# Nanobody mutations against a WWE domain-containing protein

The target is a WWE domain-containing protein from Cunninghamellaceae, possibly a single domain of it.

Target sequence: MANNAEWVYAMGSSWNRYDSSTIKQIEYLWMRNASGWIKSKSFHSDFIYIDTNDLSMTYGSYTYVIARRCA

Starting nanobody, numbered sequentially rather than by an antibody scheme: EVQLQESGGGLVQAGGSLRLSCAASGRTSSIIVTGWFRQAPGKEREFVAEIKIRSGRTYYADSVKGRFTISRDNAKNTVYLQMNSLKPEDTAVYYCAAFASSDGKTAYWGQGTQVTVSS

The predicted pose of the binder on its target:
């Protein structure tokens, strides 16, 4: 599943896909049991904080649930 | 609420050293990780280093490994960036950022401190 994994974030009742570069960065953190800052084109090339323990993404004062899917 | 204030920037000759400080105030016990970022004129902001506040675990961008050290003093609610062997390409505004988690998760950013490395 790792090769075809994708990452999504919840916004209201909808799941939104990240761009492919962001997906690769989140997958890298996930595979290493790590959390950290990544730069995301999906968020205006700003830094977001990915928490792989809580499966969340934080951008400023907003927090989104994230999920890993097999594509 | 958390407020971050950077200090310690300035002008330094290539090969020199500076230590930056990121002082946190407010609900500082909620801070889980503090990081340093930098942005040179006309370039995108880039990650420099981070430290997990409880464990002390650190991570560095490849461009600064071996030259920069991030550390913490939890009693002072301050995170430091010791910058050694400075190069002109290290010239940038340096920002600290903190990820805080309590019942809600929030990322906070400081105002920045200028570092200028002359050749």
């Amino acid at each position: 599943m790792a090769n075809n994994a994708e990452w999504v974030y919840a916004m209201g009742s909808s799941w939104n896909r990240y761009d492919s570069s962001t997906i690769k960065q989140i997958e890298y953190l996930w595979m290493r049991n790590a959390s950290g800052w990544i730069k995301s084109k999906s968020f205006h090339s700003d830094f977001i904080y990915i928490d792989t323990n809580d499966l969340s993404m934080t951008y400023g004062s907003y927090t989104y649930v994230i999920a890993r899917r097999c594509a | 609420e958390v407020q971050l204030q950077e200090s310690g920037g300035g002008l330094v000759q290539a090969g020199g050293s500076l230590r930056l400080s990121c002082a946190a105030s407010g609900r500082t016990s909620s801070i889980i990780v503090t990081g340093w970022f930098r942005q040179a004129p006309g370039k995108e902001r880039e990650f420099v280093a981070e430290i997990k506040i409880r464990s002390g675990r650190t991570y560095y961008a490849d461009s600064v490994k071996g030259r920069f050290t991030i550390s913490r003093d939890n009693a002072k609610n301050t995170v430091y960036l010791q910058m050694n062997s400075l190069k002109p390409e290290d010239t940038a505004v340096y920002y600290c950022a903190a990820f805080a988690s309590s019942d809600g998760k929030t990322a906070y950013w400081g105002q920045g401190t200028q570092v200028t490395v002359s050749s």

Every structure and outcome here is computed, not measured in an assay.

## The CDR3 loop

Trial 1. Were the binder to take on Ala97 to Gly, the predicted result would be essentially unchanged binding. Ala97 rests against target Trp37, which glycine hardly reaches. Binder Trp109 now meets that ring, perhaps compensating for the missing methyl group. The starting design remains the incumbent, the best so far.

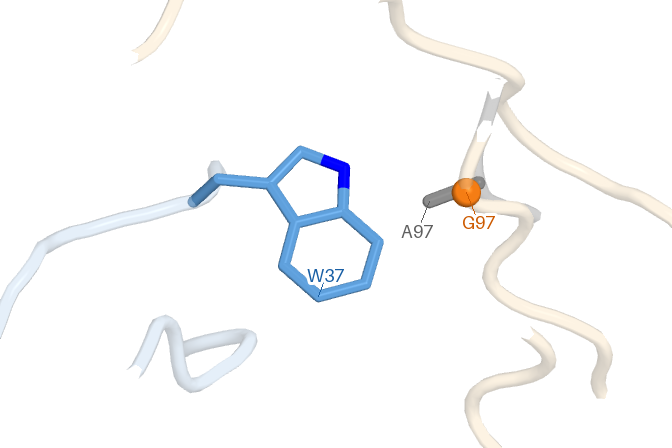
Ala97 to Gly beside target Trp37, with the old side chain gray, the new one orange and target residues blue. Only one of the repeated predictions is pictured each time, with dashes for its possible hydrogen bonds; the text goes by what most predictions agree on, which may be fewer bonds.

Trial 2. The mutant Thr106 to Ile shows enhanced predicted binding and becomes the incumbent. Both side chains lie against target Ser61, so the contacts do not explain the gain.

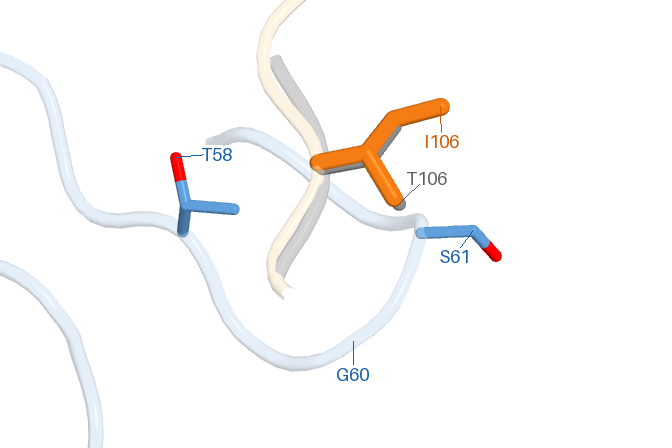
Thr106 to Ile with target Thr58, Gly60 and Ser61.

Trial 3. For Lys105 to Tyr, the computed verdict is a large loss. The lysine forms salt bridges with target Asp51 and Asp54, lies along Ser56, Thr58 and Thr63, and hydrogen-bonds to Thr63 through its backbone. The mutant has no reliable placement, probably because a neutral ring cannot replace a flexible cation between two carboxylates. Lys105 stays.

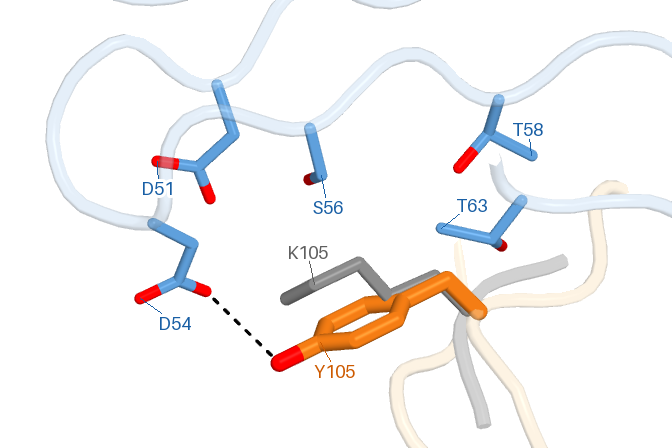
Lys105 to Tyr with target Asp51, Asp54, Ser56, Thr58 and Thr63.

Trial 4. For binding to the target, Phe99 to Val is predicted to be beneficial, and it is carried forward. Phenylalanine touches target Tyr49 and Thr58, whereas valine touches Trp37 and Tyr49. Binder Lys105 trades packing on target Asp54 and Ser56 for packing on Asp51 and a hydrogen bond to Ser56, while binder Lys52 loses its hydrogen bond to Tyr49. A compact hydrophobic group may fit better against the two target rings.

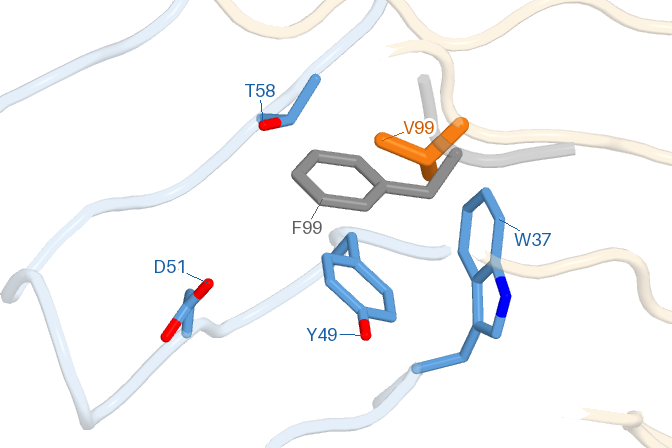
Phe99 to Val with target Trp37, Tyr49, Asp51 and Thr58.

Trial 5. With Ile106 to Leu, the expected result is weaker binding, so isoleucine stays. Both isomers contact target Ser61, and binder Glu50 even gains packing on target Trp37. The contacts leave this loss unexplained.

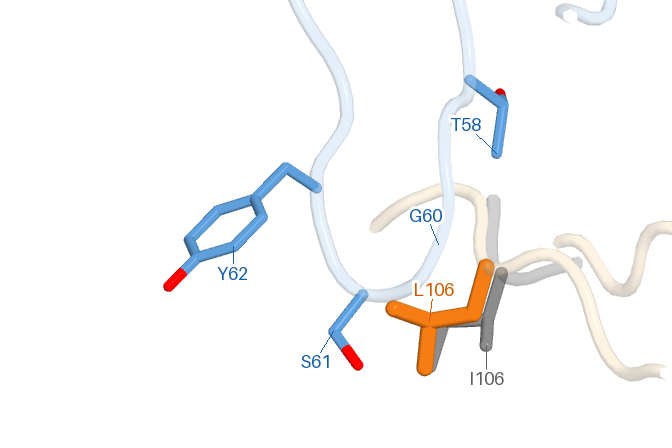
Ile106 to Leu with target Thr58, Gly60, Ser61 and Tyr62.

## Around target Trp37 and Tyr49

Trial 6. The mutant Ala97 to Trp shows sharply diminished predicted binding and is discarded. Alanine sits against target Trp37, but with tryptophan no dependable complex emerges. Since glycine is tolerated, this CDR3 position probably has room only for something small.

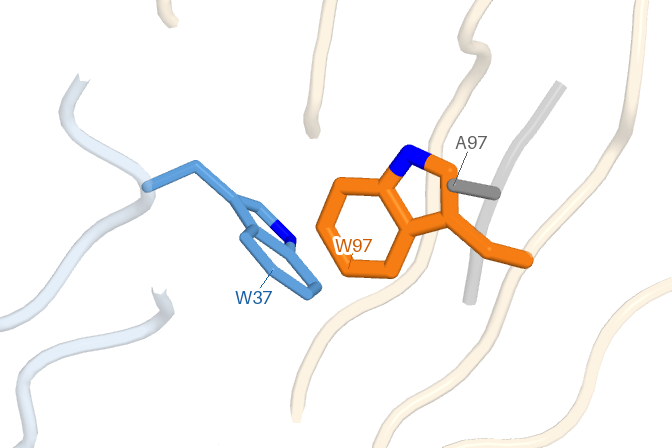
Ala97 to Trp beside target Trp37.

Trial 7. For Val33 to Leu together with Ala97 to Pro, the computed verdict is a large loss, and neither is kept. Val33, in CDR1, originally contacts target Tyr49, and Ala97 contacts target Trp37; the double mutant cannot be placed with confidence. Leucine adds bulk and proline removes a backbone hydrogen-bond donor, but their effects cannot be separated.

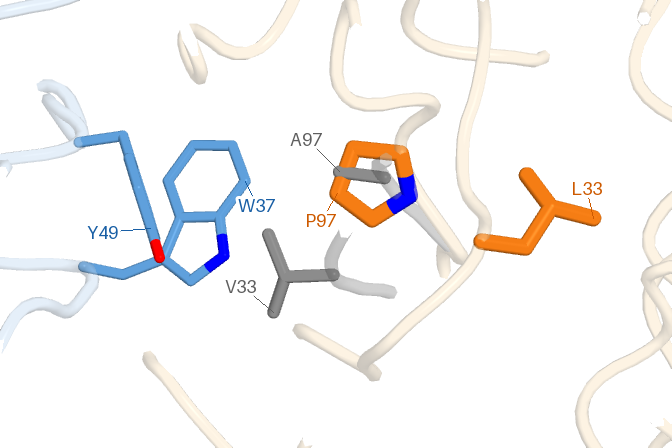
Val33 to Leu and Ala97 to Pro, overlaid on the incumbent's pose, with target Trp37 and Tyr49.

Trial 8. For binding, Val33 to Met alone is predicted to be very harmful. Valine's contact with target Tyr49 gives way to an uncertain pose. Methionine is also hydrophobic, so its length or lack of branching is the likelier problem. Val33 stays.

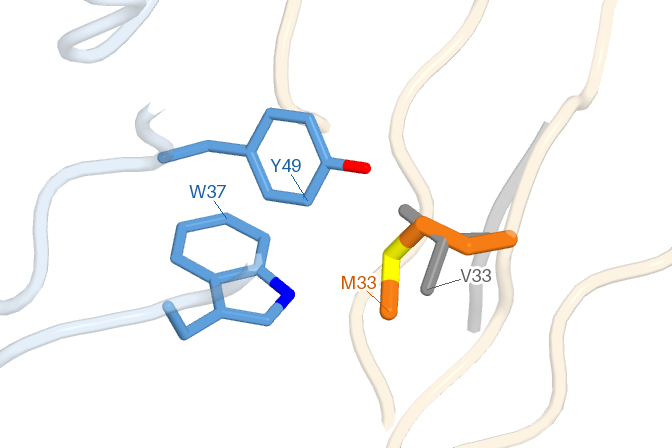
Val33 to Met with target Trp37 and Tyr49.

Trial 9. Were the binder to take on Glu50 to Val, predicted binding would fall steeply. This CDR2 glutamate only grazes target Ser35, Gly36 and Trp37, yet the mutant has no settled position. Such slight contacts do not account for the loss, although the carboxylate may support neighboring binder residues. Glu50 is retained.

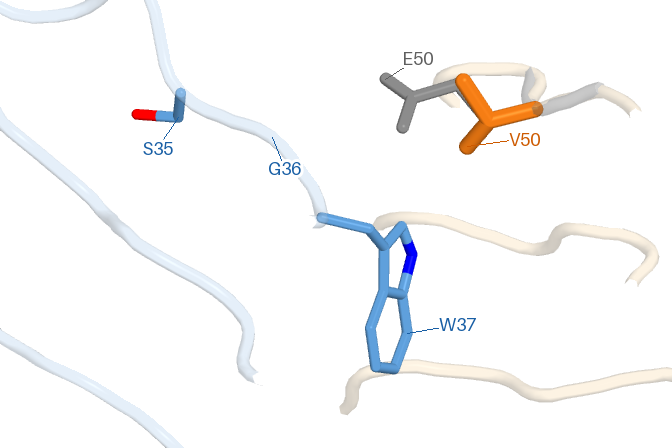
Glu50 to Val, overlaid on the incumbent's pose, with target Ser35, Gly36 and Trp37.

## CDR3 and the target surface from Asp51 to Thr63

Trial 10. The mutant Ile106 to Glu roughly preserves predicted binding, leaving the incumbent in place. Glutamate keeps the contact with target Ser61, and binder Glu50 gains packing on target Trp37. Tolerance of a charge suggests that position 106 needs no hydrophobic side chain.

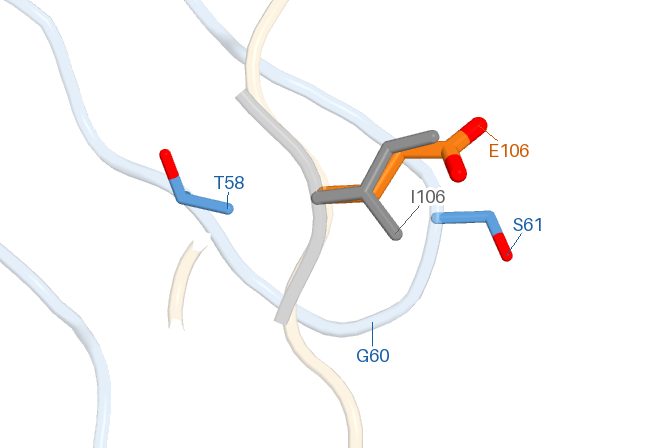
Ile106 to Glu with target Thr58, Gly60 and Ser61.

Trial 11. For Val99 to Tyr, the computed verdict is a loss, and valine stays. Tyrosine keeps the contacts with target Trp37 and Tyr49, reaches Thr58 and hydrogen-bonds to Asp51. However, binder Lys105 loses its salt bridge and packing with Asp51 and its hydrogen bond to Ser56, lying instead against target Asp54, Ser56 and Thr63. The new bond seems to come at the expense of a better one.

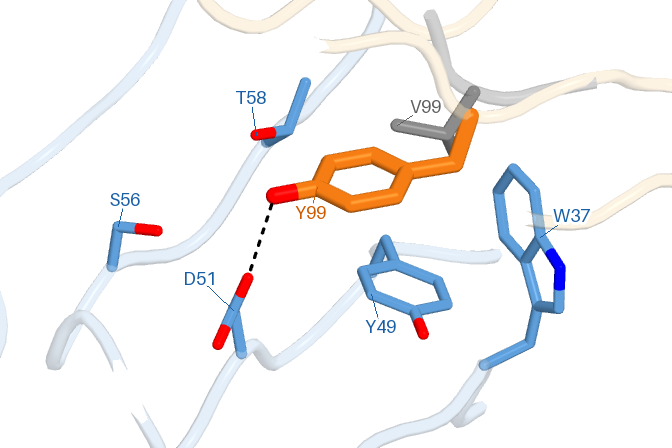
Val99 to Tyr with target Trp37, Tyr49, Asp51, Ser56 and Thr58.

Trial 12. For binding, Ala107 to Asp is predicted to be severely harmful, and it is dropped. Alanine makes a backbone-to-backbone hydrogen bond with target Gly60, whereas the mutant yields no trustworthy pose. Burying a carboxylate near target Trp37 would plausibly be costly.

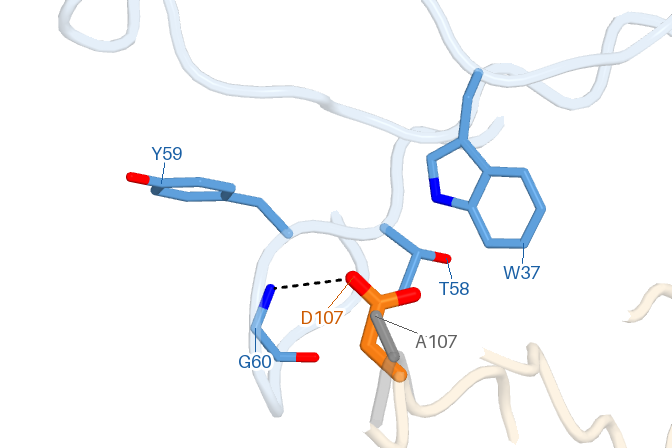
Ala107 to Asp with target Trp37, Thr58, Tyr59 and Gly60.

Trial 13. Were the binder to take on both Asp103 to Gly and Ile106 to Thr, the predicted result would be improved binding. The pair enters the incumbent, restoring the original threonine. Neither residue at 103 holds a steady target contact, both at 106 touch target Ser61, and binder Glu50 gains packing on target Trp37. Glycine might relax the loop, but neither mutation can be credited alone.

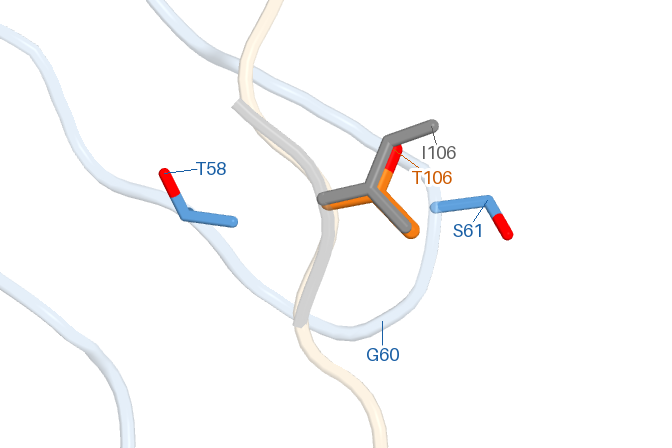
Ile106 to Thr with target Thr58, Gly60 and Ser61.

Trial 14. The mutant Thr106 to Ser leaves predicted binding about the same, so threonine stays. Serine keeps the contact with target Ser61 and adds a hydrogen bond to its backbone. Such a bond may gain little if it merely replaces one to water.

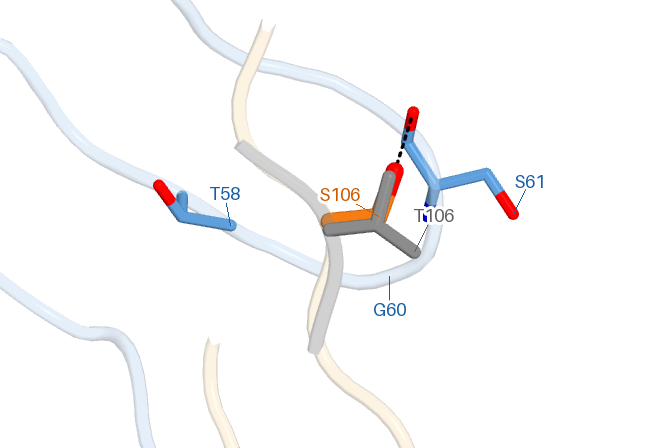
Thr106 to Ser with target Thr58, Gly60 and Ser61.

## Target Trp37 and the Gly60 loop

Trial 15. For Glu50 to Arg together with Val99 to Asn, the computed verdict is a large loss, and both are discarded. Beforehand, Glu50 lies against target Trp37 and Val99 against Trp37 and Tyr49; afterward, the complex is poorly defined. Either the charge reversal or the polar amide beside the rings could be responsible.

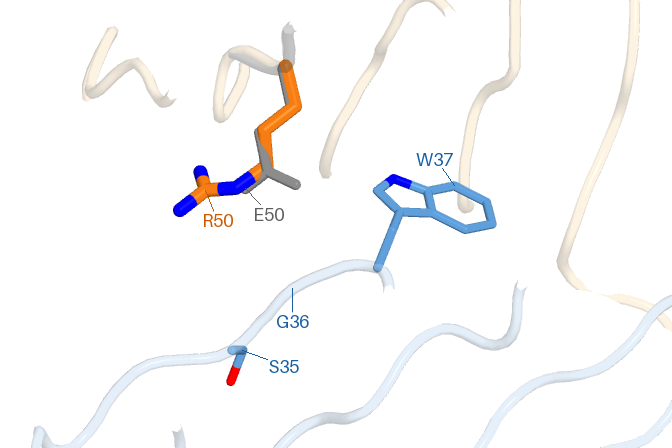
Glu50 to Arg, overlaid on the incumbent's pose, with target Ser35, Gly36 and Trp37.

Trial 16. For binding, Gly104 to Arg is predicted to be of little consequence, and it is not adopted. Glycine just brushes target Thr63, while arginine hydrogen-bonds to the backbone of target Ser61. The cost of immobilizing a long side chain may cancel the benefit.

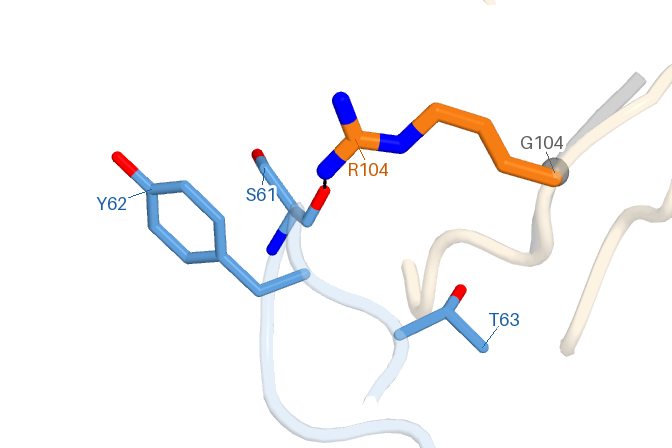
Gly104 to Arg with target Ser61, Tyr62 and Thr63.

Trial 17. With Ala107 to Ile, the expected result is stronger binding, and the mutant becomes the incumbent. Isoleucine keeps the backbone hydrogen bond to target Gly60 and adds packing against Trp37 and Thr58. Binder Glu50 switches from packing on Trp37 to hydrogen-bonding with it. The branched side chain appears to fill space that alanine leaves empty.

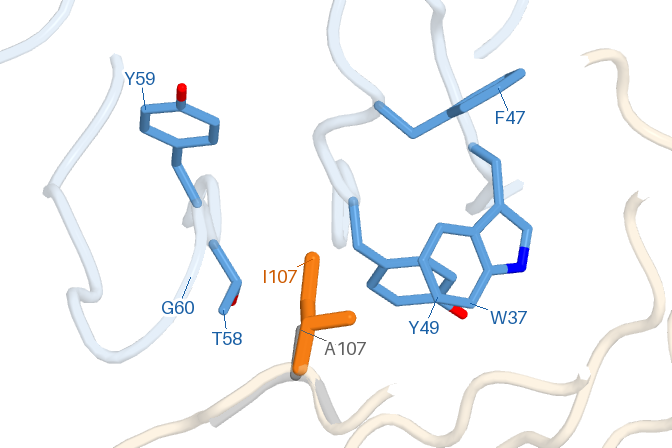
Ala107 to Ile with target Trp37, Phe47, Tyr49, Thr58, Tyr59 and Gly60.

Trial 18. The mutant Ile107 to Leu shows greatly diminished predicted binding, so isoleucine stays. Leucine retains the Gly60 hydrogen bond and the Trp37 contact on the target, but lies against Gly60 instead of Thr58. Binder Glu50 and Ala97 gain packing on Trp37. Because the isomers are equal in size, the branch point probably matters, though these modest shifts hardly explain so large a loss.

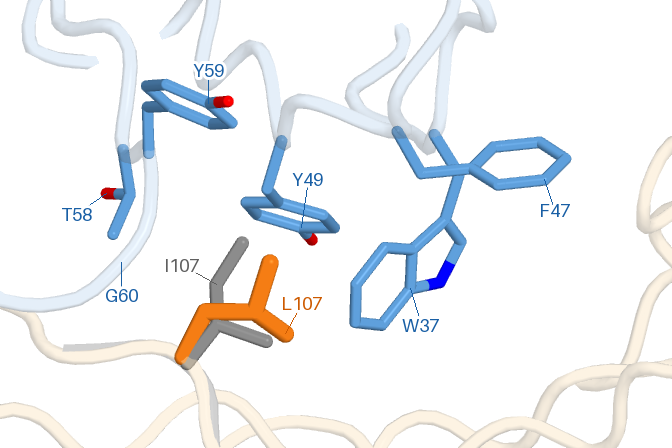
Ile107 to Leu with target Trp37, Phe47, Tyr49, Thr58, Tyr59 and Gly60.

## The complete interface

The best design overall comes from trial 17 and carries Phe99 to Val, Asp103 to Gly and Ala107 to Ile. Its interface is modelled with confidence, and its predicted binding is far better than that of the starting nanobody.

Final sequence: EVQLQESGGGLVQAGGSLRLSCAASGRTSSIIVTGWFRQAPGKEREFVAEIKIRSGRTYYADSVKGRFTISRDNAKNTVYLQMNSLKPEDTAVYYCAAVASSGGKTIYWGQGTQVTVSS

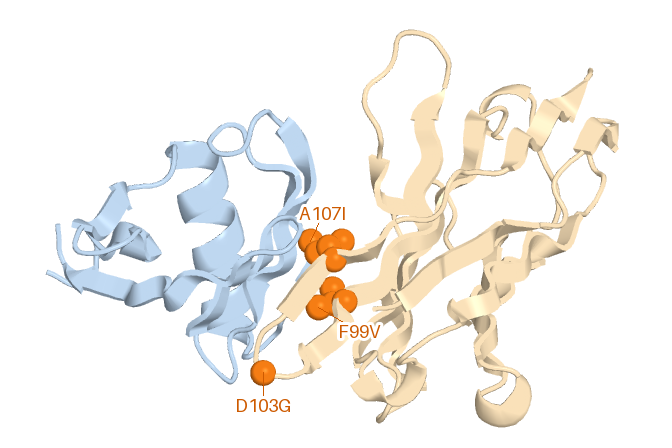
The final complex, with the target pale blue, the binder pale orange and side chains that differ from the start as orange spheres.

The predictions favor compact, β-branched hydrophobic side chains against this target's aromatic strand surface: binder Val33 on Tyr49, Val99 on Trp37 and Tyr49, and Ile107 on Trp37 and Thr58, with its backbone bonded to Gly60. They also favor Lys105 pairing with target Asp51 and Asp54, Glu50 beside target Trp37, and alanine or glycine at 97.

Other contacts go untested by mutation. Binder Phe37, Arg45, Phe47 and Trp109 cover target Phe47, with the two phenylalanines also touching target Trp37. Binder Glu44 and the Arg45 backbone engage target Lys39, and binder Lys52 bonds to the backbone of target Ser35.

Binder position 104 accepts arginine, and 106 accepts several chemistries, though leucine fares worse. The predictions argue against bulk at 97, methionine at 33, valine at 50, aromatic rings at 99 or 105, and aspartate or leucine at 107. Added hydrogen bonds at the edge bring no evident gain; the models favor a close fit around target Trp37 that leaves the lysine's salt bridges intact.